How does a small helical protein grip a surface made mostly of loops? On this target, a bacterial GCN5-related N-acetyltransferase, the site mixes greasy prolines and leucines with histidines, an arginine and exposed backbone, so a binder must cover nonpolar patches while satisfying polar groups beside them. All the structures and binding outcomes here come from computation, and none has been measured.

The target sequence is: MTTPDHETPFPRPLSGARLDHVPPALLPPRTALEGRDVVLEPMNAAVHAEDLFAESHGTIEGLKIWDYMTYGPWSDLESYAGTLRDQSAAHDPLFYAIRSRDSGRACGQASFLDTDAKNGVTEIGHIWFGPTLQRTRGATEALFLMLCHAMDDLGYRRMQWRCNALNAKSRAAARRLGFRFEGIFYNNLIFKGRNRDTAWYSILDDEWPEIRDRISTWLRDDNFGSDGRAKSSLSDAMQNRSPSTRGQLAEPE

The starting design, a 92-residue minibinder, is: METIEEFFERLRKEIEEELKGDPELEKKLELLEEMKKFLEEKEKEDGEITYDFMAEFQLYAAKKLGIRRRFDDPVDEEQMKALFNFLEERRS

Modelled complex:
Amino acid sequence: MTTPDHETPFPRPLSGARLDHVPPALLPPRTALEGRDVVLEPMNAAVHAEDLFAESHGTIEGLKIWDYMTYGPWSDLESYAGTLRDQSAAHDPLFYAIRSRDSGRACGQASFLDTDAKNGVTEIGHIWFGPTLQRTRGATEALFLMLCHAMDDLGYRRMQWRCNALNAKSRAAARRLGFRFEGIFYNNLIFKGRNRDTAWYSILDDEWPEIRDRISTWLRDDNFGSDGRAKSSLSDAMQNRSPSTRGQLAEPE
Amino acid sequence: METIEEFFERLRKEIEEELKGDPELEKKLELLEEMKKFLEEKEKEDGEITYDFMAEFQLYAAKKLGIRRRFDDPVDEEQMKALFNFLEERRS
Repeated sequence: MTTPDHETPFPRPLSGARLDHVPPALLPPRTALEGRDVVLEPMNAAVHAEDLFAESHGTIEGLKIWDYMTYGPWSDLESYAGTLRDQSAAHDPLFYAIRSRDSGRACGQASFLDTDAKNGVTEIGHIWFGPTLQRTRGATEALFLMLCHAMDDLGYRRMQWRCNALNAKSRAAARRLGFRFEGIFYNNLIFKGRNRDTAWYSILDDEWPEIRDRISTWLRDDNFGSDGRAKSSLSDAMQNRSPSTRGQLAEPE
Repeated sequence: METIEEFFERLRKEIEEELKGDPELEKKLELLEEMKKFLEEKEKEDGEITYDFMAEFQLYAAKKLGIRRRFDDPVDEEQMKALFNFLEERRS
């Protein structure tokens, strides 16, 4: 034995379960994620800014997108495009534009952020869907493509979702996608001169196969009528999942 | 600092020693050579090892080795860790 394990020099074993596979996970590449209803394209201001600006600034409903964002809205396309150029140059967050195959237009965004490949942790965030994408199958598919990519292609152990604790829509979206609530970081951040308590959610690698199967089943054509509406509730499907294997670690209520 | 040639020659020798007599040996050496050529071509095109290049190369290598979520073969795991370290030290 020329290389002792980490437990050999100690009289007692190290804490925590031994991992069968130890990261690193793979770094997220700048590649498109192809779906049936949408394509996620690495953000490119020259390609995406006009469509995204119109979708997020062209109506009162679109402007509400920015209520819980740390930035925006912008007064004009050029200032918005400037931000997108900066975002397009960043590796973390890695921004995607969400293109609808039906319209051919970019109509939302999402990102991977706070990526820690050595520990196999990443996060989906900077999410908004324009009015034409909201509540469609394509919106769910967009985030599903990202989950599949991180968990199946890149080998991540933990996917995070963080949002303002007051953002009820974001919290419901996390639960609907199978994220489990972990807690609230009180007084976590200050945005635009206001306190932000942050709600934390996660999907773990041992939970992912069940979550993947439920989302993929929900996305199938036979779950949608001719009007494009789903026949079943993904939120209900997620409520009936296997209990957390870590429940015994939680503090009593 | 190791060149690409030196790094892959070291990996080749390690695989030959670890898999001496193993029927999989020739296949792994062929895949190693394919990965070397891909890295050489991309470095020639880009002139430097960027974050985006590193991410693309790692996914290419994992697919060539047939690795998805976990390493079933400890030789593959050590190779991917070595590739990560080699590229990280050179990443601009």

Each trial makes a substitution in the binder and is compared with the baseline, the best design so far.

What does A55E do in the binder's third helix, where alanine rests against target L27 and P29?

Prediction: The substitution is computed to be unfavorable, and the binder's placement becomes uncertain. A longer, charged side chain probably fits poorly against these nonpolar residues.

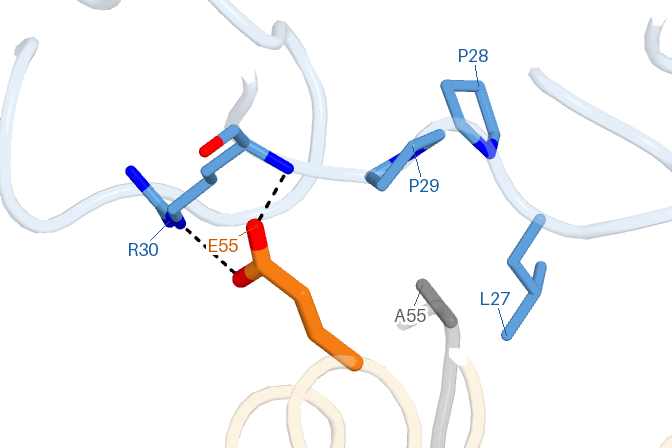
A55E is shown with target L27, P28, P29 and R30, the old side chain in gray, the new in orange and the target's residues in blue. Throughout, dashed lines are the polar contacts of just the one model drawn; the text counts only contacts that most of the models share.

In the same helix, D52 packs against target R30 and forms a salt bridge with it. How does D52E fare?

Prediction: It is predicted to be harmful, leaving no reliable model of the complex. Glutamate keeps the charge, so its extra length may be the problem.

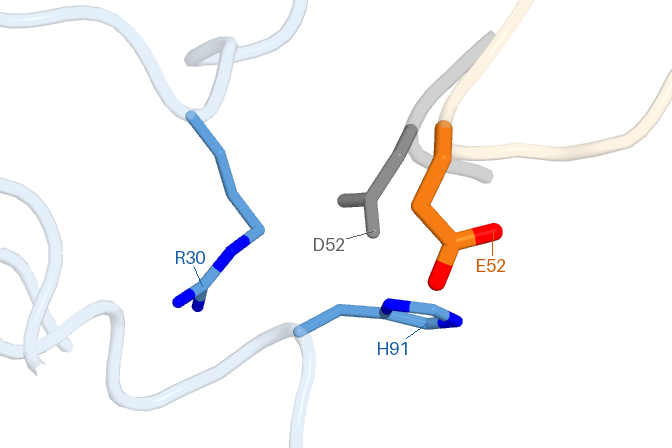
D52E is shown with target R30 and H91.

What about M54W, at a third-helix methionine that lies against target L27?

Prediction: Tryptophan is computed to be unfavorable, with no clear binding arrangement. Its rigid rings may not fit where a flexible chain does.

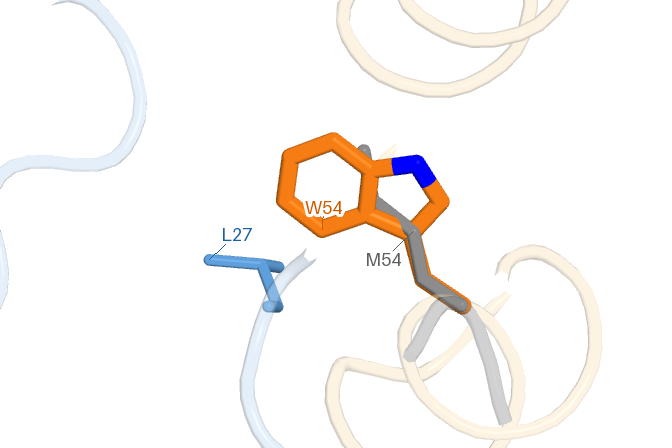
M54W is shown with target L27.

Nearby, the binder's Y51 contacts target L27 and H91. What follows from Y51M?

Prediction: This change is predicted to be harmful, and the docking is uncertain. Methionine plausibly cannot replace tyrosine's broad ring and hydroxyl.

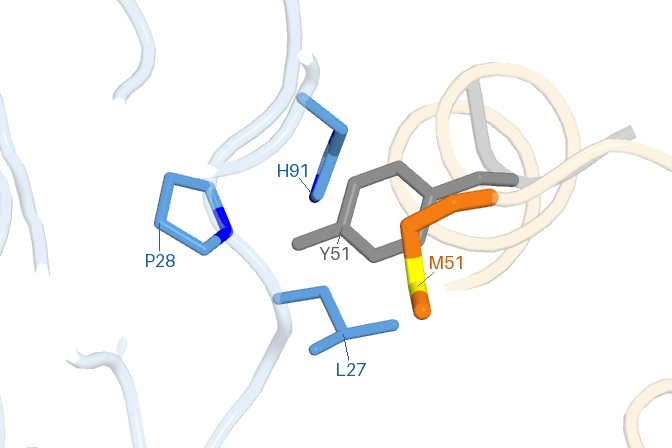
Y51M is shown with target L27, P28 and H91.

In the fourth helix, E77 only grazes target V22. What happens with E77Q?

Prediction: The substitution is computed to be favorable and becomes the baseline. Q77 packs against target P23, while binder K81 gains contact with target P23 and P24 and a hydrogen bond to the backbone of target D20. A neutral side chain likely sits more easily beside this nonpolar stretch.

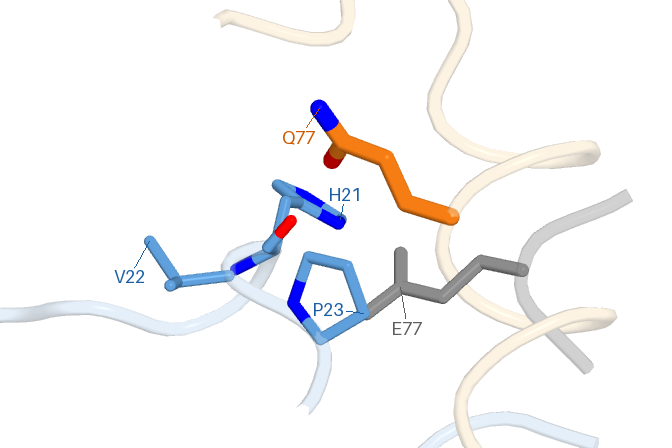
E77Q is shown with target H21, V22 and P23.

Binder D52 now hydrogen-bonds to target H91 as well as packing and pairing with R30. How does D52V compare?

Prediction: Valine is predicted to be very harmful, and the binder cannot be placed with confidence. It can form neither polar link, which probably explains the loss.

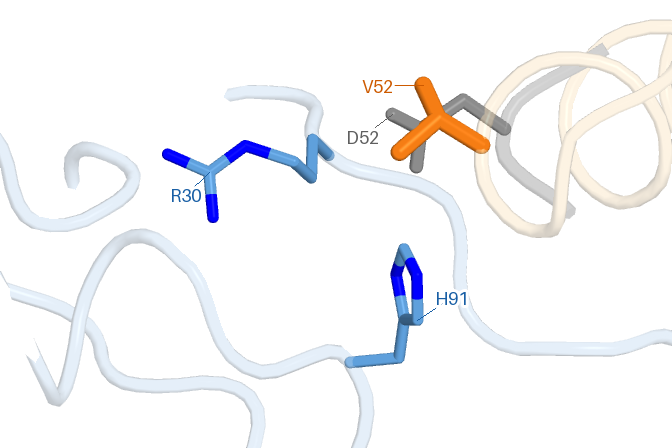
D52V is shown with target R30 and H91.

F84, in the fourth helix, lies against target P24, A117 and K118. What is the effect of F84M?

Prediction: It is computed to be unfavorable, with no dependable pose. A flat aromatic ring may cover the proline better than a thin chain can.

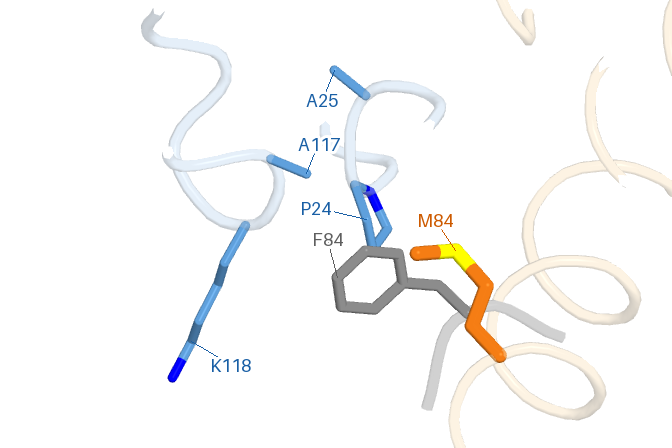
F84M is shown with target P24, A25, A117 and K118.

What does Q77V do, given that the binder's glutamine packs against target P23?

Prediction: Valine is predicted to be helpful and is carried forward. It touches both H21 and P23 of the target. Binder Y51 gains a hydrogen bond to the target's P28 backbone and binder E78 meets target M1, though binder D52 stops packing against R30. The progression from glutamate through glutamine to valine suggests that this spot prefers nonpolar surface.

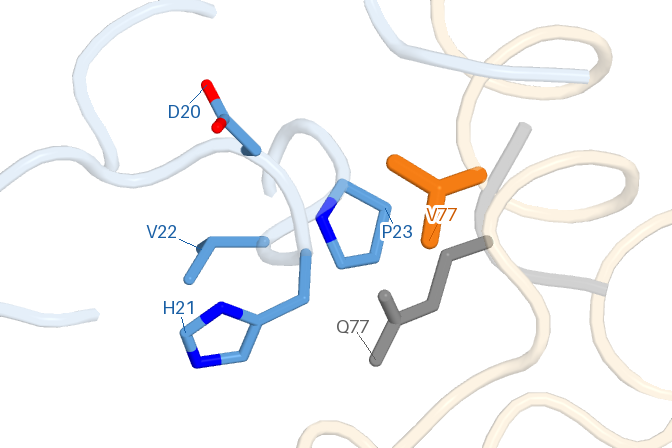
Q77V is shown with target D20, H21, V22 and P23.

E18, in the first helix, has no lasting contact with the target. What comes of E18D?

Prediction: The substitution is predicted to be harmless but no real gain, so the baseline stays. D18 touches target M1 and hydrogen-bonds to the backbone of M1 and T2 and to the T2 side chain. These new contacts do not explain the unchanged outcome.

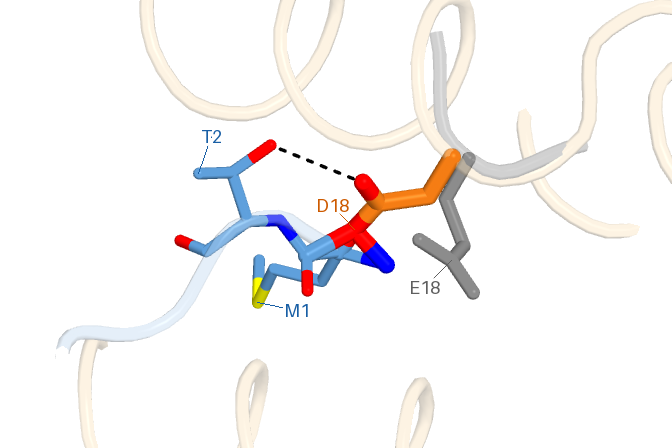
E18D is shown with target M1 and T2.

Binder M54 still rests on target L27. How does M54F fare?

Prediction: Phenylalanine is computed to be strongly unfavorable, and the complex is poorly defined. Together with the tryptophan result, this suggests that the position suits a flexible chain better than an aromatic ring.

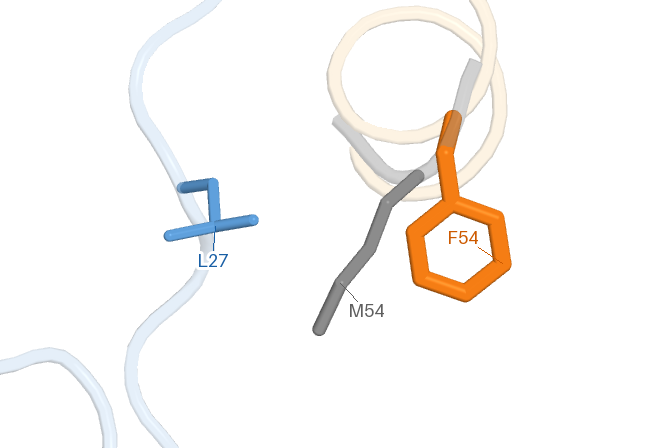
M54F is shown with target L27.

A62, in the third helix, just brushes target L26. What happens with A62W?

Prediction: It is predicted to be very harmful, yielding no trustworthy placement. A light contact need not mean spare room, and tryptophan probably crowds the interface.

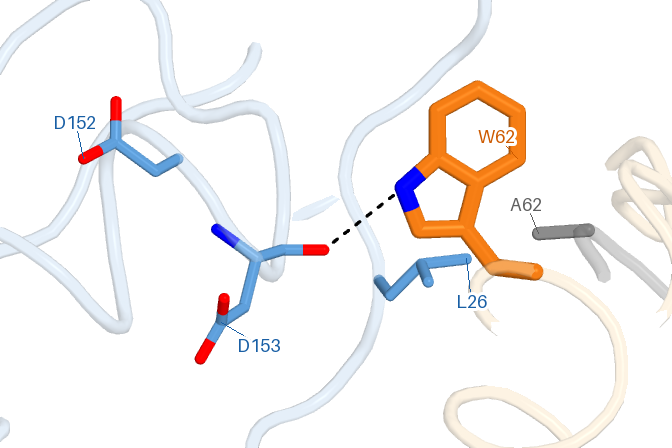
A62W is shown with target L26, D152 and D153.

The fourth helix's M80 lightly touches target P23, P24 and L26. What does M80L do?

Prediction: Leucine is computed to be favorable and joins the baseline. It packs against target P24. Binder Q58 gains contact with target L27, binder I67 meets target P23, and binder F84 trades target A117 and K118 for L26. The compact, branched side chain may let its neighbors settle closer to the loop.

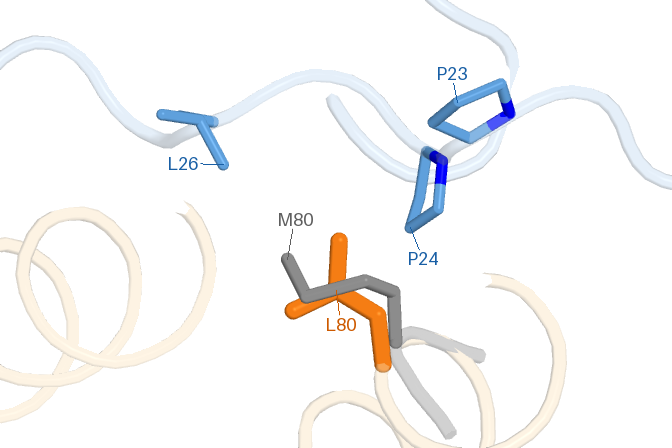
M80L is shown with target P23, P24 and L26.

In the same helix, E78 packs against target M1 and H21 and hydrogen-bonds to target T3 and H21. What follows from E78T?

Prediction: The change is computed to be strongly unfavorable. T78 holds no steady contact, probably because it is too short. Binder E18 loses the contact it now has with target M1, and binder R69 loses its hydrogen bonds to the target's P23 and P24 backbone. Gains between binder D52 and target R30 and H91, and a salt bridge from binder R70 to target D205, do not compensate.

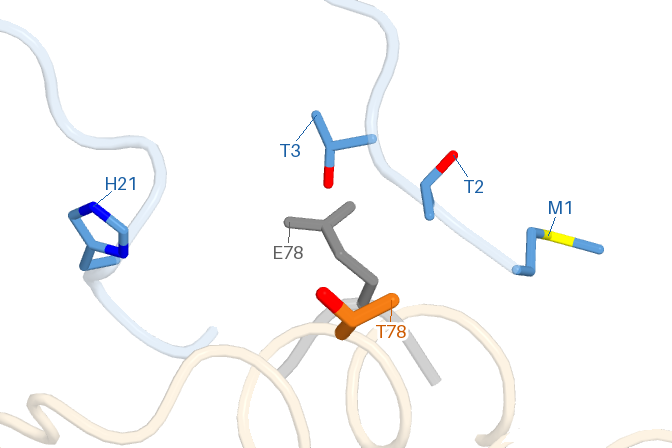
E78T is shown with target M1, T2, T3 and H21.

What about D52I, where the binder's aspartate keeps its salt bridge to target R30?

Prediction: Isoleucine is predicted to be very harmful. It packs against target R30 and H91, and binder K81 gains a hydrogen bond to the target's D20 backbone, but the salt bridge is gone. Taken with glutamate and valine, this suggests that both charge and short reach matter here.

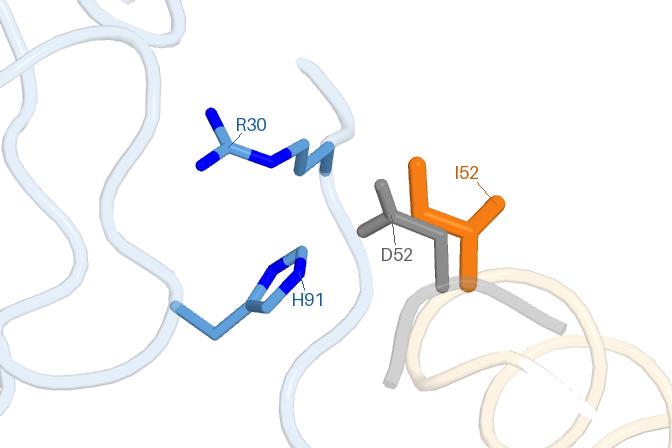
D52I is shown with target R30 and H91.

L59, in the third helix, makes only glancing contact with target L26. How does L59I compare?

Prediction: The substitution is predicted to be helpful and is kept. I59 packs against target P29, so moving the branch nearer the backbone seems to fit the proline better.

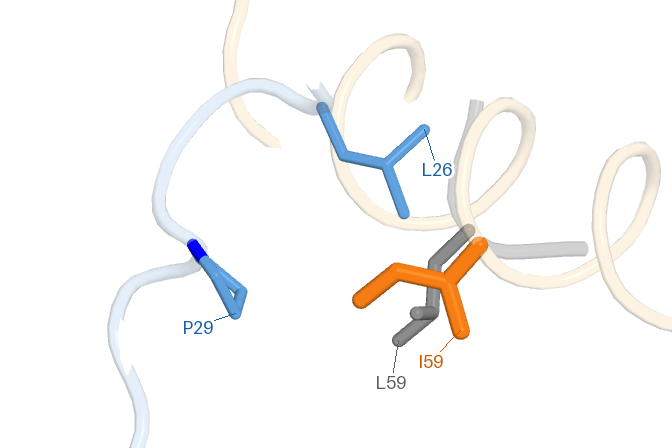
L59I is shown with target L26 and P29.

The best design overall carries L59I/E77V/M80L. It is computed to be far more favorable than the start, and its interface is modelled with confidence.

Its sequence is: METIEEFFERLRKEIEEELKGDPELEKKLELLEEMKKFLEEKEKEDGEITYDFMAEFQIYAAKKLGIRRRFDDPVDVEQLKALFNFLEERRS

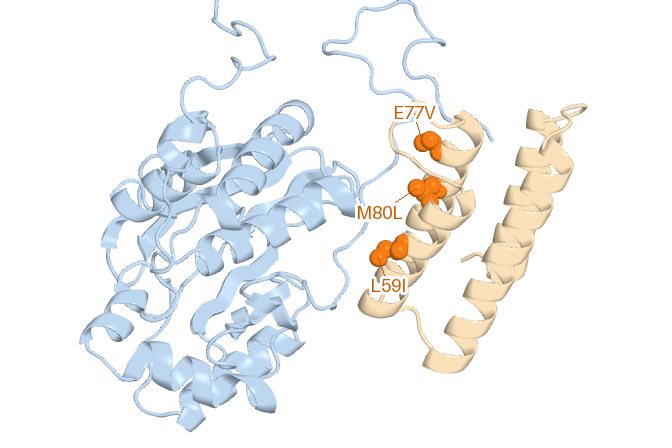
The final complex has the target in pale blue and the binder in pale orange, with side chains that differ from the start as orange spheres.

What does this target want from a binder? The predictions favor close nonpolar packing along its loop from H21 to P29. Binder V77, L80 and I59 supply compact, branched side chains, Y51 and F84 supply aromatic rings, and M54 supplies a flexible chain against target L27. Binder A55 and A62 appear best kept small.

Around this packing, the predictions favor polar groups of suitable length: a short acid at binder position 52 for target R30, and a long one at 78 for target T3 and H21. Binder Y51, Q58 and R69 also hydrogen-bond to the loop's backbone in the final model, though Q58 and R69 are untested. The predictions argue against glutamate at 55 or 77, aromatic bulk at 54 or 62, methionine in place of the rings at 51 or 84, and giving up either anchoring acid.